# Side-chain substitutions in an antibody Fv against a RelE/ParE family toxin

The target was a type II toxin-antitoxin system RelE/ParE family toxin from Pseudomonadota.

Target sequence: MKVEFHPDALAEYEDAAHYYAECQPGLEVRFIAAVEHTLQQISDAPESWRILEEDVHWHLTRVFHYAALYTIEKDYVLIIAVMH

Starting Fv, numbered sequentially along each chain: VH: EVQLQESGPSLVKPSQTLSLTCSVTGDTNIYTPESWIRKFPGNKLEYMGYILFERFRKYHPSLKSRISITRDTSKNQHYLQLSSVTTEDTATYYCANNVMKYWGEGTLVTVSA VL: DIVLTQSPATLSVTPGDSVSLSCRASQSVGKYLHWYQQKSHESPRLLIKYASTLESGIPSRFSGSGSGTDFTLSINSVETEDFGMYFCQQSLSGPLTFGGGTKLEIK

Every structure and binding effect described here was predicted by computer, and none was measured.

## 1. Heavy-chain F56Y

The starting design served as the first template, the best design so far against which a mutant was compared. Heavy-chain F56Y added a hydroxyl to a CDR-H2 ring that lay against target A17, H18 and E28.

The substitution was predicted to reduce affinity for the target, and the template was kept. The mutant could not be placed reliably, so its contacts were unknown. One possible reason was the cost of stripping water from a hydroxyl without giving it a hydrogen-bond partner.

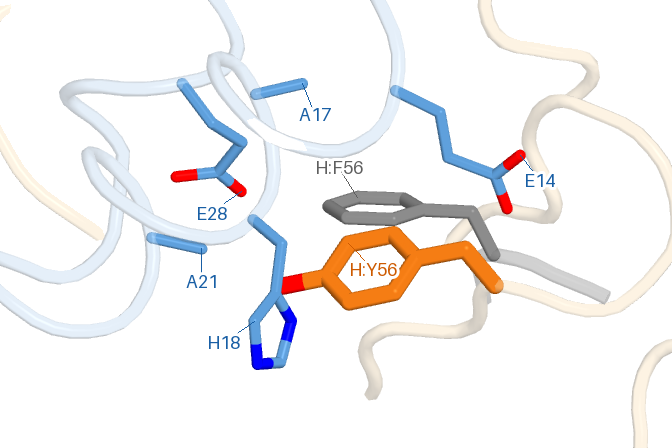
Heavy-chain F56Y near target A17, H18 and E28, with the old side chain in gray, the new one in orange and target residues in blue. Throughout, dashed lines are the polar contacts of just the one model drawn; the discussion ignores those that don't recur across predictions.

## 2. Heavy-chain P33R with light-chain Y32N and S93G

Heavy-chain P33, in CDR-H1, rested on target I32. Light-chain Y32, in CDR-L1, lay against target R30, while light-chain S93, in CDR-L3, only grazed target Q24, P25 and G26.

Changing them to arginine, asparagine and glycine was a large predicted loss for binding, and none was retained. No dependable model of the complex emerged. A charge beside a hydrophobic residue, a missing ring or a more flexible loop could each have contributed.

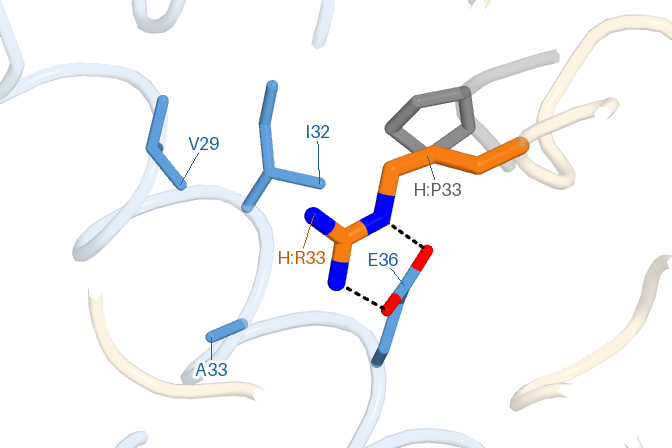
Heavy-chain P33R with target V29, I32, A33 and E36.

## 3. Heavy-chain F53L

Leucine replaced heavy-chain F53, a CDR-H2 residue that covered L10, Y13 and E14 on a target helix.

With F53L, predicted binding came out weaker than for the template, so phenylalanine stayed. Leucine touched the same three residues. Heavy-chain L52 even gained contact with target Y13, and heavy-chain Y31 and light-chain S93 formed hydrogen bonds to the target backbone. These contacts did not explain the loss, although a broad aromatic face may have suited the helix better.

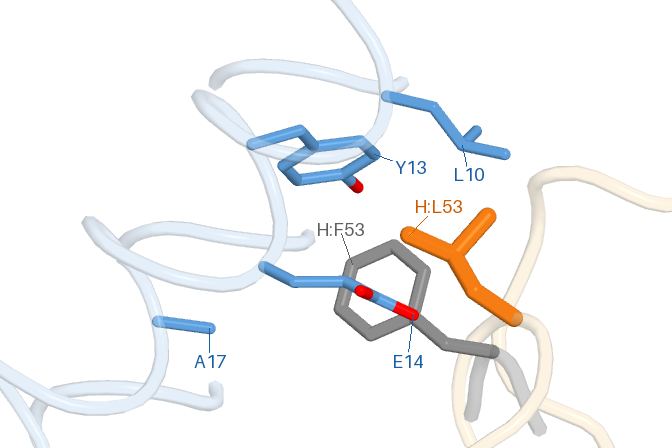
Heavy-chain F53L with target L10, Y13, E14 and A17.

## 4. Heavy-chain Y50R with light-chain Y32W and L92D

Heavy-chain Y50, in CDR-H2, hydrogen-bonded to target E28 and touched target V29. Light-chain Y32 and L92 both engaged target R30, the first by packing and the second through its CDR-L3 backbone.

Against the template, this mutant's predicted binding was far weaker, and it was discarded. Its position on the target was uncertain. The new arginine and aspartate looked complementary to target E28 and R30, but that apparent charge matching was not enough in this combination.

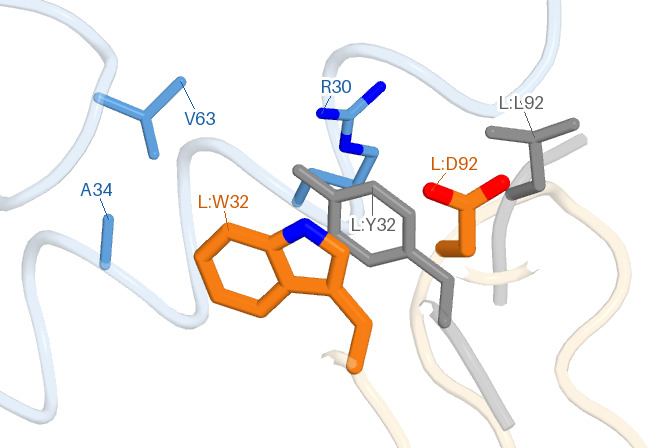
Light-chain L92D and Y32W with target R30, A34 and V63.

## 5. Heavy-chain F53W and V99T with light-chain S91W

Heavy-chain F53 covered target L10, Y13 and E14, and heavy-chain V99, in CDR-H3, touched target A33. Light-chain S91, in CDR-L3, made only glancing contact with target G26 and R30.

Together, the substitutions were predicted to be about neutral with respect to affinity, and the template stood. Heavy-chain W53 contacted target L10 and E14, with a backbone hydrogen bond to the latter, and heavy-chain T99 still met target A33. Light-chain W91 reached target V29 and made a backbone hydrogen bond to target R30. Heavy-chain N29 engaged the target's first three residues, but heavy-chain Y31 lost its packing against target F5 and L10. Gains and losses may have cancelled.

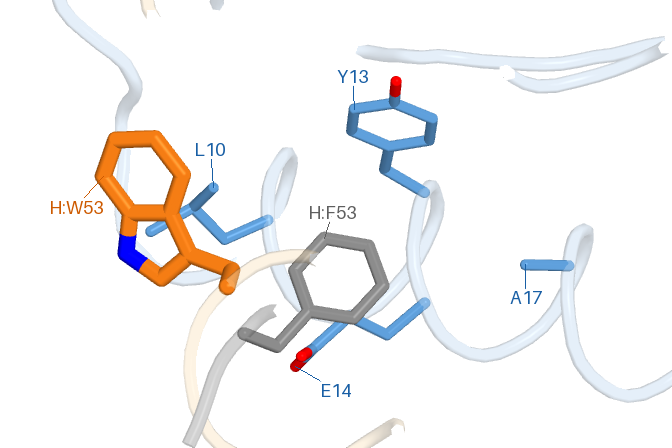
Heavy-chain F53W with target L10, Y13, E14 and A17.

## 6. Heavy-chain Y31H with light-chain Y32R and L96V

Heavy-chain Y31, in CDR-H1, sat against target F5 and L10. Light-chain Y32 contacted target R30, and light-chain L96, in CDR-L3, brushed target V29.

The combination was a large loss for computed binding and was dropped. It gave no trustworthy bound structure. Histidine may have covered the hydrophobic patch poorly, and arginine may have been repelled by target R30, but neither effect was isolated.

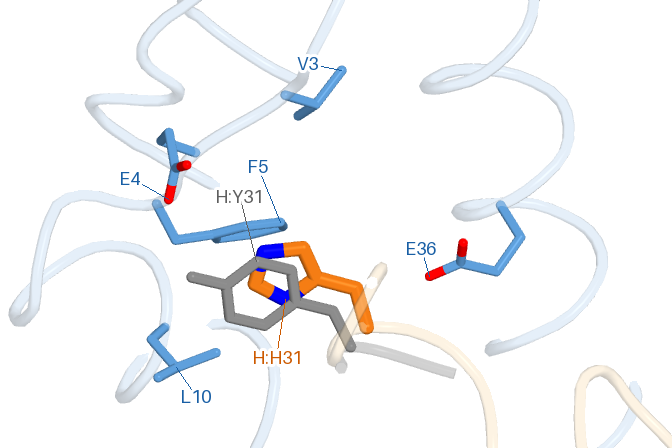
Heavy-chain Y31H with target E4, F5 and L10.

## 7. Light-chain Y32F

This substitution removed only the hydroxyl from light-chain Y32, the residue lying against target R30.

With Y32F, modelled binding came out weaker than for the template, and tyrosine was kept. The ring still met target R30, and light-chain S93 gained a hydrogen bond to the backbone of target P25. The hydroxyl therefore seemed to matter, for a reason the contacts did not reveal.

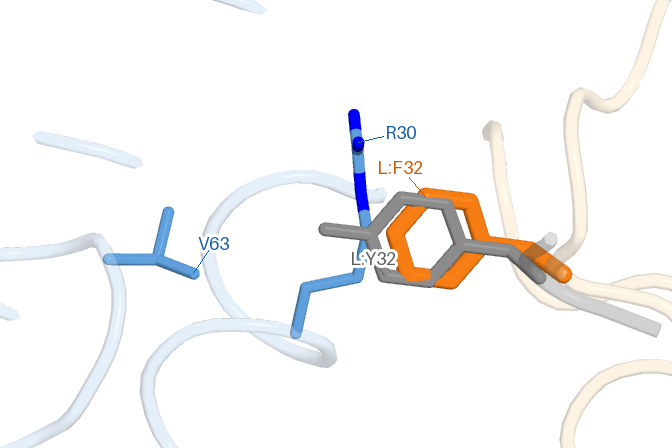
Light-chain Y32F with target R30 and V63.

## 8. Light-chain L92Y

Tyrosine replaced light-chain L92, whose backbone hydrogen-bonded to target R30.

Relative to the template, L92Y gave stronger predicted binding, and this mutant became the template. Tyrosine preserved the hydrogen bond and also packed against target R30, while light-chain S93 bonded to the backbone of target P25. That second bond had also appeared in two weaker mutants, so the added packing was the likelier cause. Aromatic rings generally pair well with the long, flat-ended side chain of arginine.

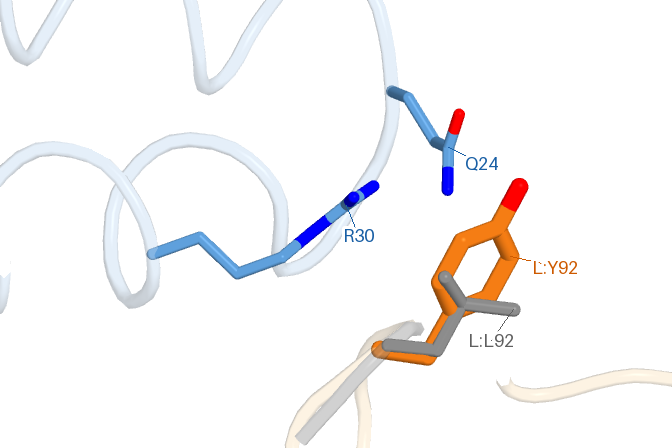
Light-chain L92Y with target Q24 and R30.

## 9. Heavy-chain F56M with light-chain Y50R and G94D

Heavy-chain F56 lay on target A17, H18 and E28. Light-chain Y50, in CDR-L2, scarcely reached target A33, and light-chain G94, in CDR-L3, shared a backbone-to-backbone hydrogen bond with target P25.

The substitutions were predicted to reduce affinity greatly and were not carried forward. Methionine kept the old ring's partners, but light-chain R50 sat near target R62. Light-chain D94 touched target P25 and G26 and bonded to the latter's backbone, yet lay close to target E28. These two like-charge pairings may have outweighed a new salt bridge between heavy-chain K58 and target E28. Heavy-chain Y50 also lost contact with target V29.

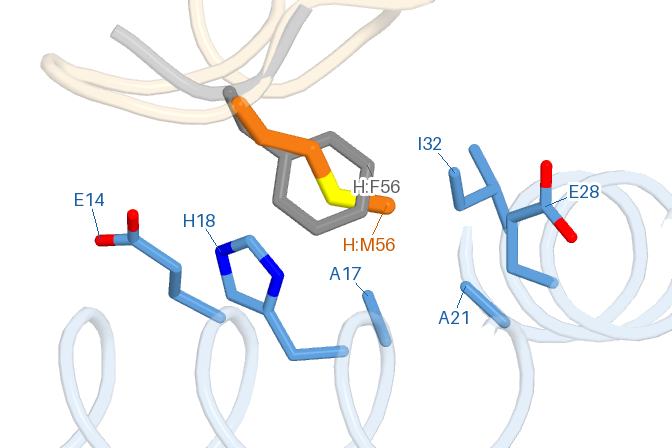
Heavy-chain F56M with target A17, H18, A21 and E28.

## 10. Heavy-chain F56R

Arginine alone replaced the heavy-chain ring that contacted target A17, H18 and E28.

F56R was a large predicted loss for binding, leaving the template unchanged. No reliable binding geometry was found. The nearby negative charge of target E28 apparently could not compensate for giving up a broad nonpolar surface.

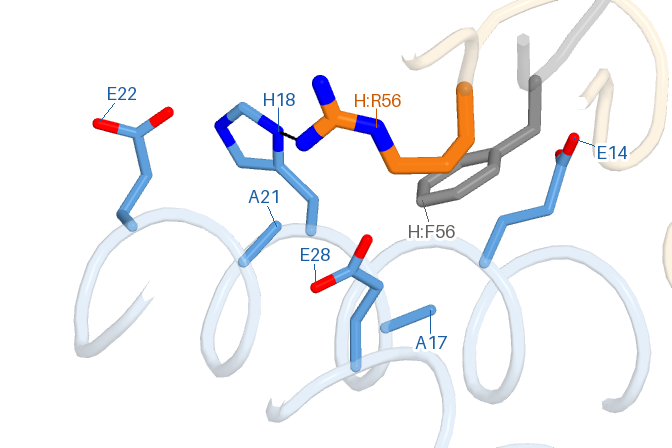
Heavy-chain F56R with target E14, A17, H18, E22 and E28.

## 11. Heavy-chain F56S

A small, polar serine replaced the same heavy-chain ring over target A17, H18 and E28.

With F56S, computed binding came out far weaker than for the template, which was again retained. The new contacts could not be assigned with confidence. Serine was probably too short and too polar to cover the patch.

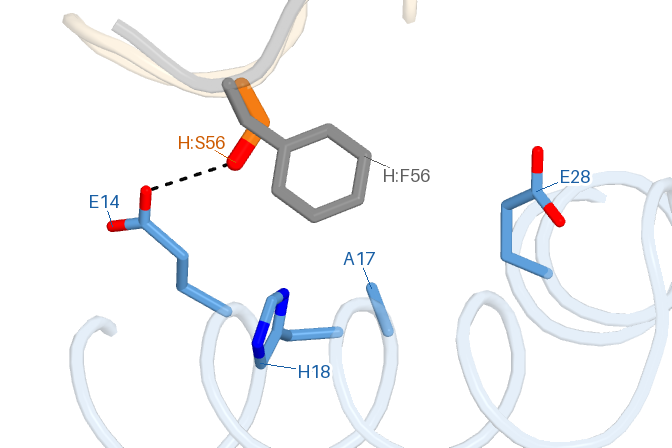
Heavy-chain F56S with target E14, A17, H18 and E28.

## 12. Heavy-chain Y50F and V99L with light-chain G94F

In the template, heavy-chain Y50 hydrogen-bonded to target E28 and touched target V29 and I32. Heavy-chain V99 met target A33, and light-chain G94 bonded to the backbone of target P25.

Compared with the template, predicted binding was stronger, and all three substitutions were carried forward. Heavy-chain F50 kept its packing without the hydrogen bond, heavy-chain L99 spanned target I32 and A33, and light-chain F94 rested on target P25. Heavy-chain L52, F56 and K58 gained contacts with target Y13, A21 and E28, respectively, while light-chain S93 lost its bond to target P25. Wider nonpolar contact seemed to outweigh the lost hydrogen bonds, though no single substitution could be credited.

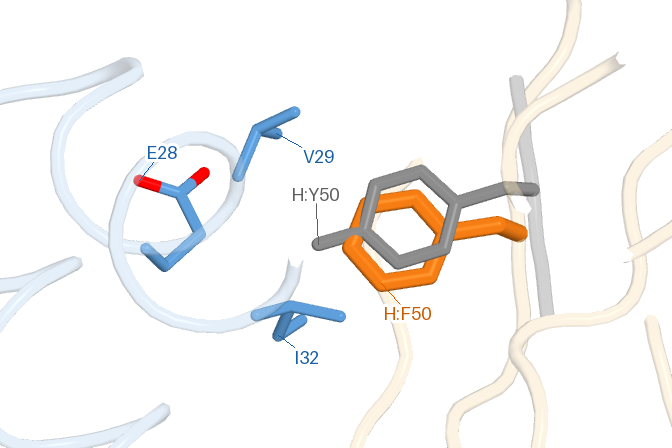
Heavy-chain Y50F with target E28, V29 and I32.

## 13. Heavy-chain F56R

Arginine again replaced heavy-chain F56, which now covered target A17, H18, A21 and E28.

The substitution was predicted to reduce affinity sharply and was rejected. This time the model showed arginine forming a hydrogen bond to target H18 and a salt bridge with target E28. However, the ring's packing was gone, as were the hydrogen bond from heavy-chain Y31 to target E4 and the contacts of heavy-chain F50 and L52 with target V29 and Y13. Even well-paired polar groups appeared to be a poor exchange for packing here.

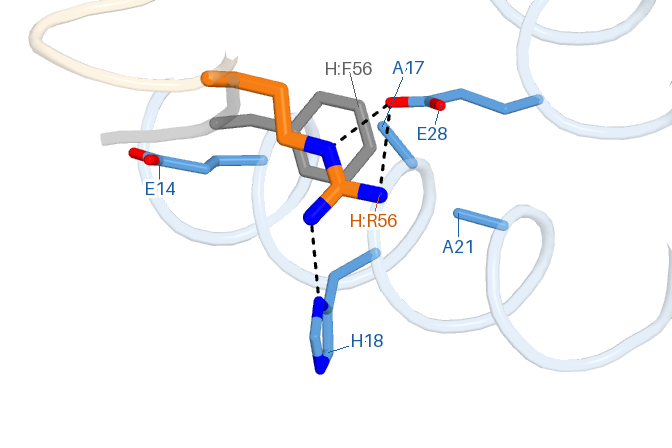
Heavy-chain F56R with target A17, H18, A21 and E28.

## 14. Heavy-chain T32V and F56W with light-chain F94L

Heavy-chain T32, in CDR-H1, hydrogen-bonded to target E36. Heavy-chain F56 covered target A17, H18, A21 and E28, and light-chain F94 lay on target P25.

The three substitutions were a predicted gain for binding, and the mutant became the template. Heavy-chain V32 packed against target E36, heavy-chain W56 added target I32 to the old ring's partners, and light-chain L94 contacted target G26 and V29. Heavy-chain F53 reached target A17, although heavy-chain F50, L52 and K58 each lost some packing. The larger indole plausibly bridged the two target helices better, but its contribution was not separated from the others.

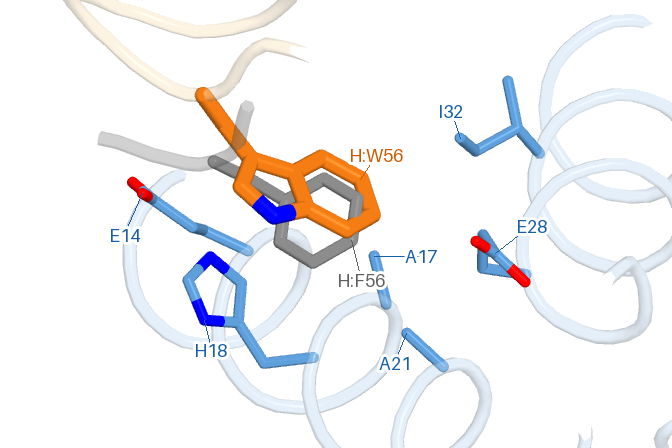
Heavy-chain F56W with target A17, H18, A21, E28 and I32.

## 15. Heavy-chain Y31K and L99W with light-chain Y92D

Heavy-chain Y31 lay against target E4, F5 and L10 and hydrogen-bonded to the first of these. Heavy-chain L99 covered target V29, I32 and A33. Light-chain Y92 held target R30 through packing and a backbone hydrogen bond.

With these substitutions, predicted binding came out far weaker than for the template, and none was kept. Heavy-chain K31 left the tyrosine's patch and merely skimmed target E36, while heavy-chain W99 kept the leucine's partners. Light-chain D92 retained the backbone bond but traded packing for a salt bridge with target R30. Losing two aromatic contacts was a plausible cause, which new contacts from heavy-chain N29 and I30 to the target's N-terminus did not offset.

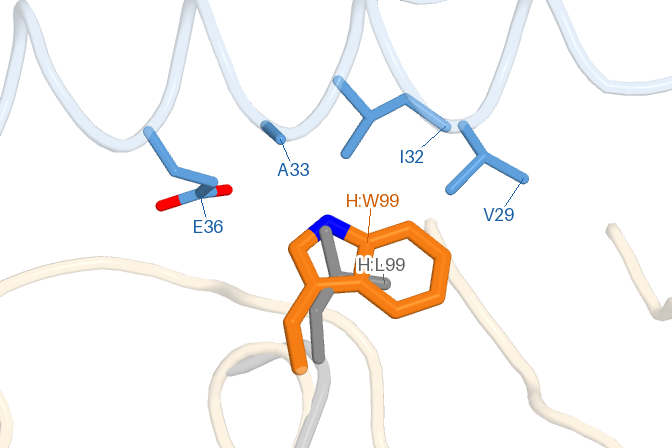
Heavy-chain L99W with target V29, I32, A33 and E36.

## 16. Light-chain Y32K

Lysine replaced light-chain Y32, which still lay against target R30.

Against the template, Y32K gave far weaker predicted binding, so tyrosine remained. The complex could not be modelled with confidence. Removing the ring and its hydroxyl while placing a positive charge beside an arginine was the likely problem.

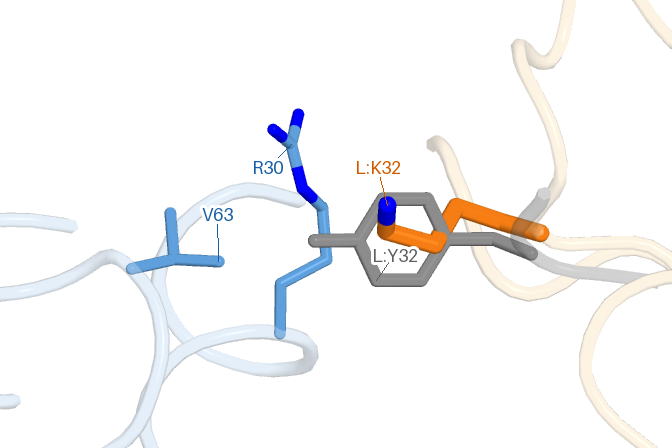
Light-chain Y32K with target R30 and V63.

## The final design and what the target wanted

The best design was mutant 14, carrying heavy-chain T32V, Y50F, F56W and V99L and light-chain L92Y and G94L. Its predicted binding was far better than that of the starting design, and its interface was modelled with moderate confidence.

Final sequence: VH: EVQLQESGPSLVKPSQTLSLTCSVTGDTNIYVPESWIRKFPGNKLEYMGFILFERWRKYHPSLKSRISITRDTSKNQHYLQLSSVTTEDTATYYCANNLMKYWGEGTLVTVSA VL: DIVLTQSPATLSVTPGDSVSLSCRASQSVGKYLHWYQQKSHESPRLLIKYASTLESGIPSRFSGSGSGTDFTLSINSVETEDFGMYFCQQSYSLPLTFGGGTKLEIK

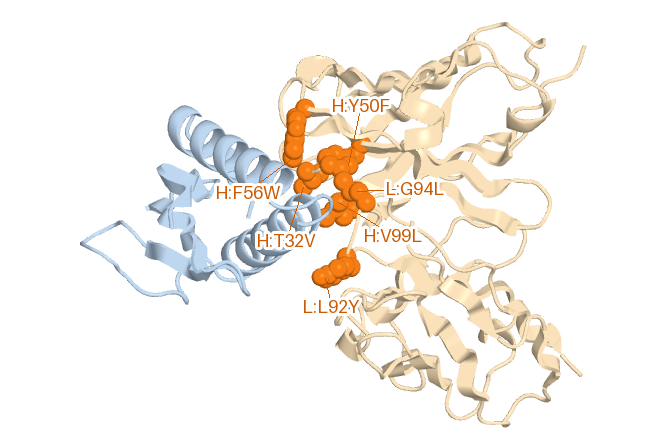
The whole final complex, with the target in pale blue, the binder in pale orange and side chains that differ from the start as orange spheres.

The predictions favored aromatic residues at the main contacts. These were heavy-chain Y31 on target E4, F5 and L10, heavy-chain F53 on the target helix from L10 to A17, and tryptophan or phenylalanine at heavy-chain position 56 over target A17, H18, A21 and E28. Target R30 was best served by tyrosines at light-chain positions 32 and 92.

From target G26 to E36, the predictions favored nonpolar side chains: heavy-chain V32, P33, F50, L52 and L99 and light-chain L94. None of these was tested alone, so they were supported only as a group. Heavy-chain K58 supplied a salt bridge to target E28.

The predictions argued against tyrosine, serine or arginine at heavy-chain position 56, leucine at heavy-chain position 53, and phenylalanine or lysine at light-chain position 32. They also cautioned against like charges near target E28, R30 and R62. Above all, they favored keeping aromatic packing over replacing it with a charge, even when that charge could form a salt bridge.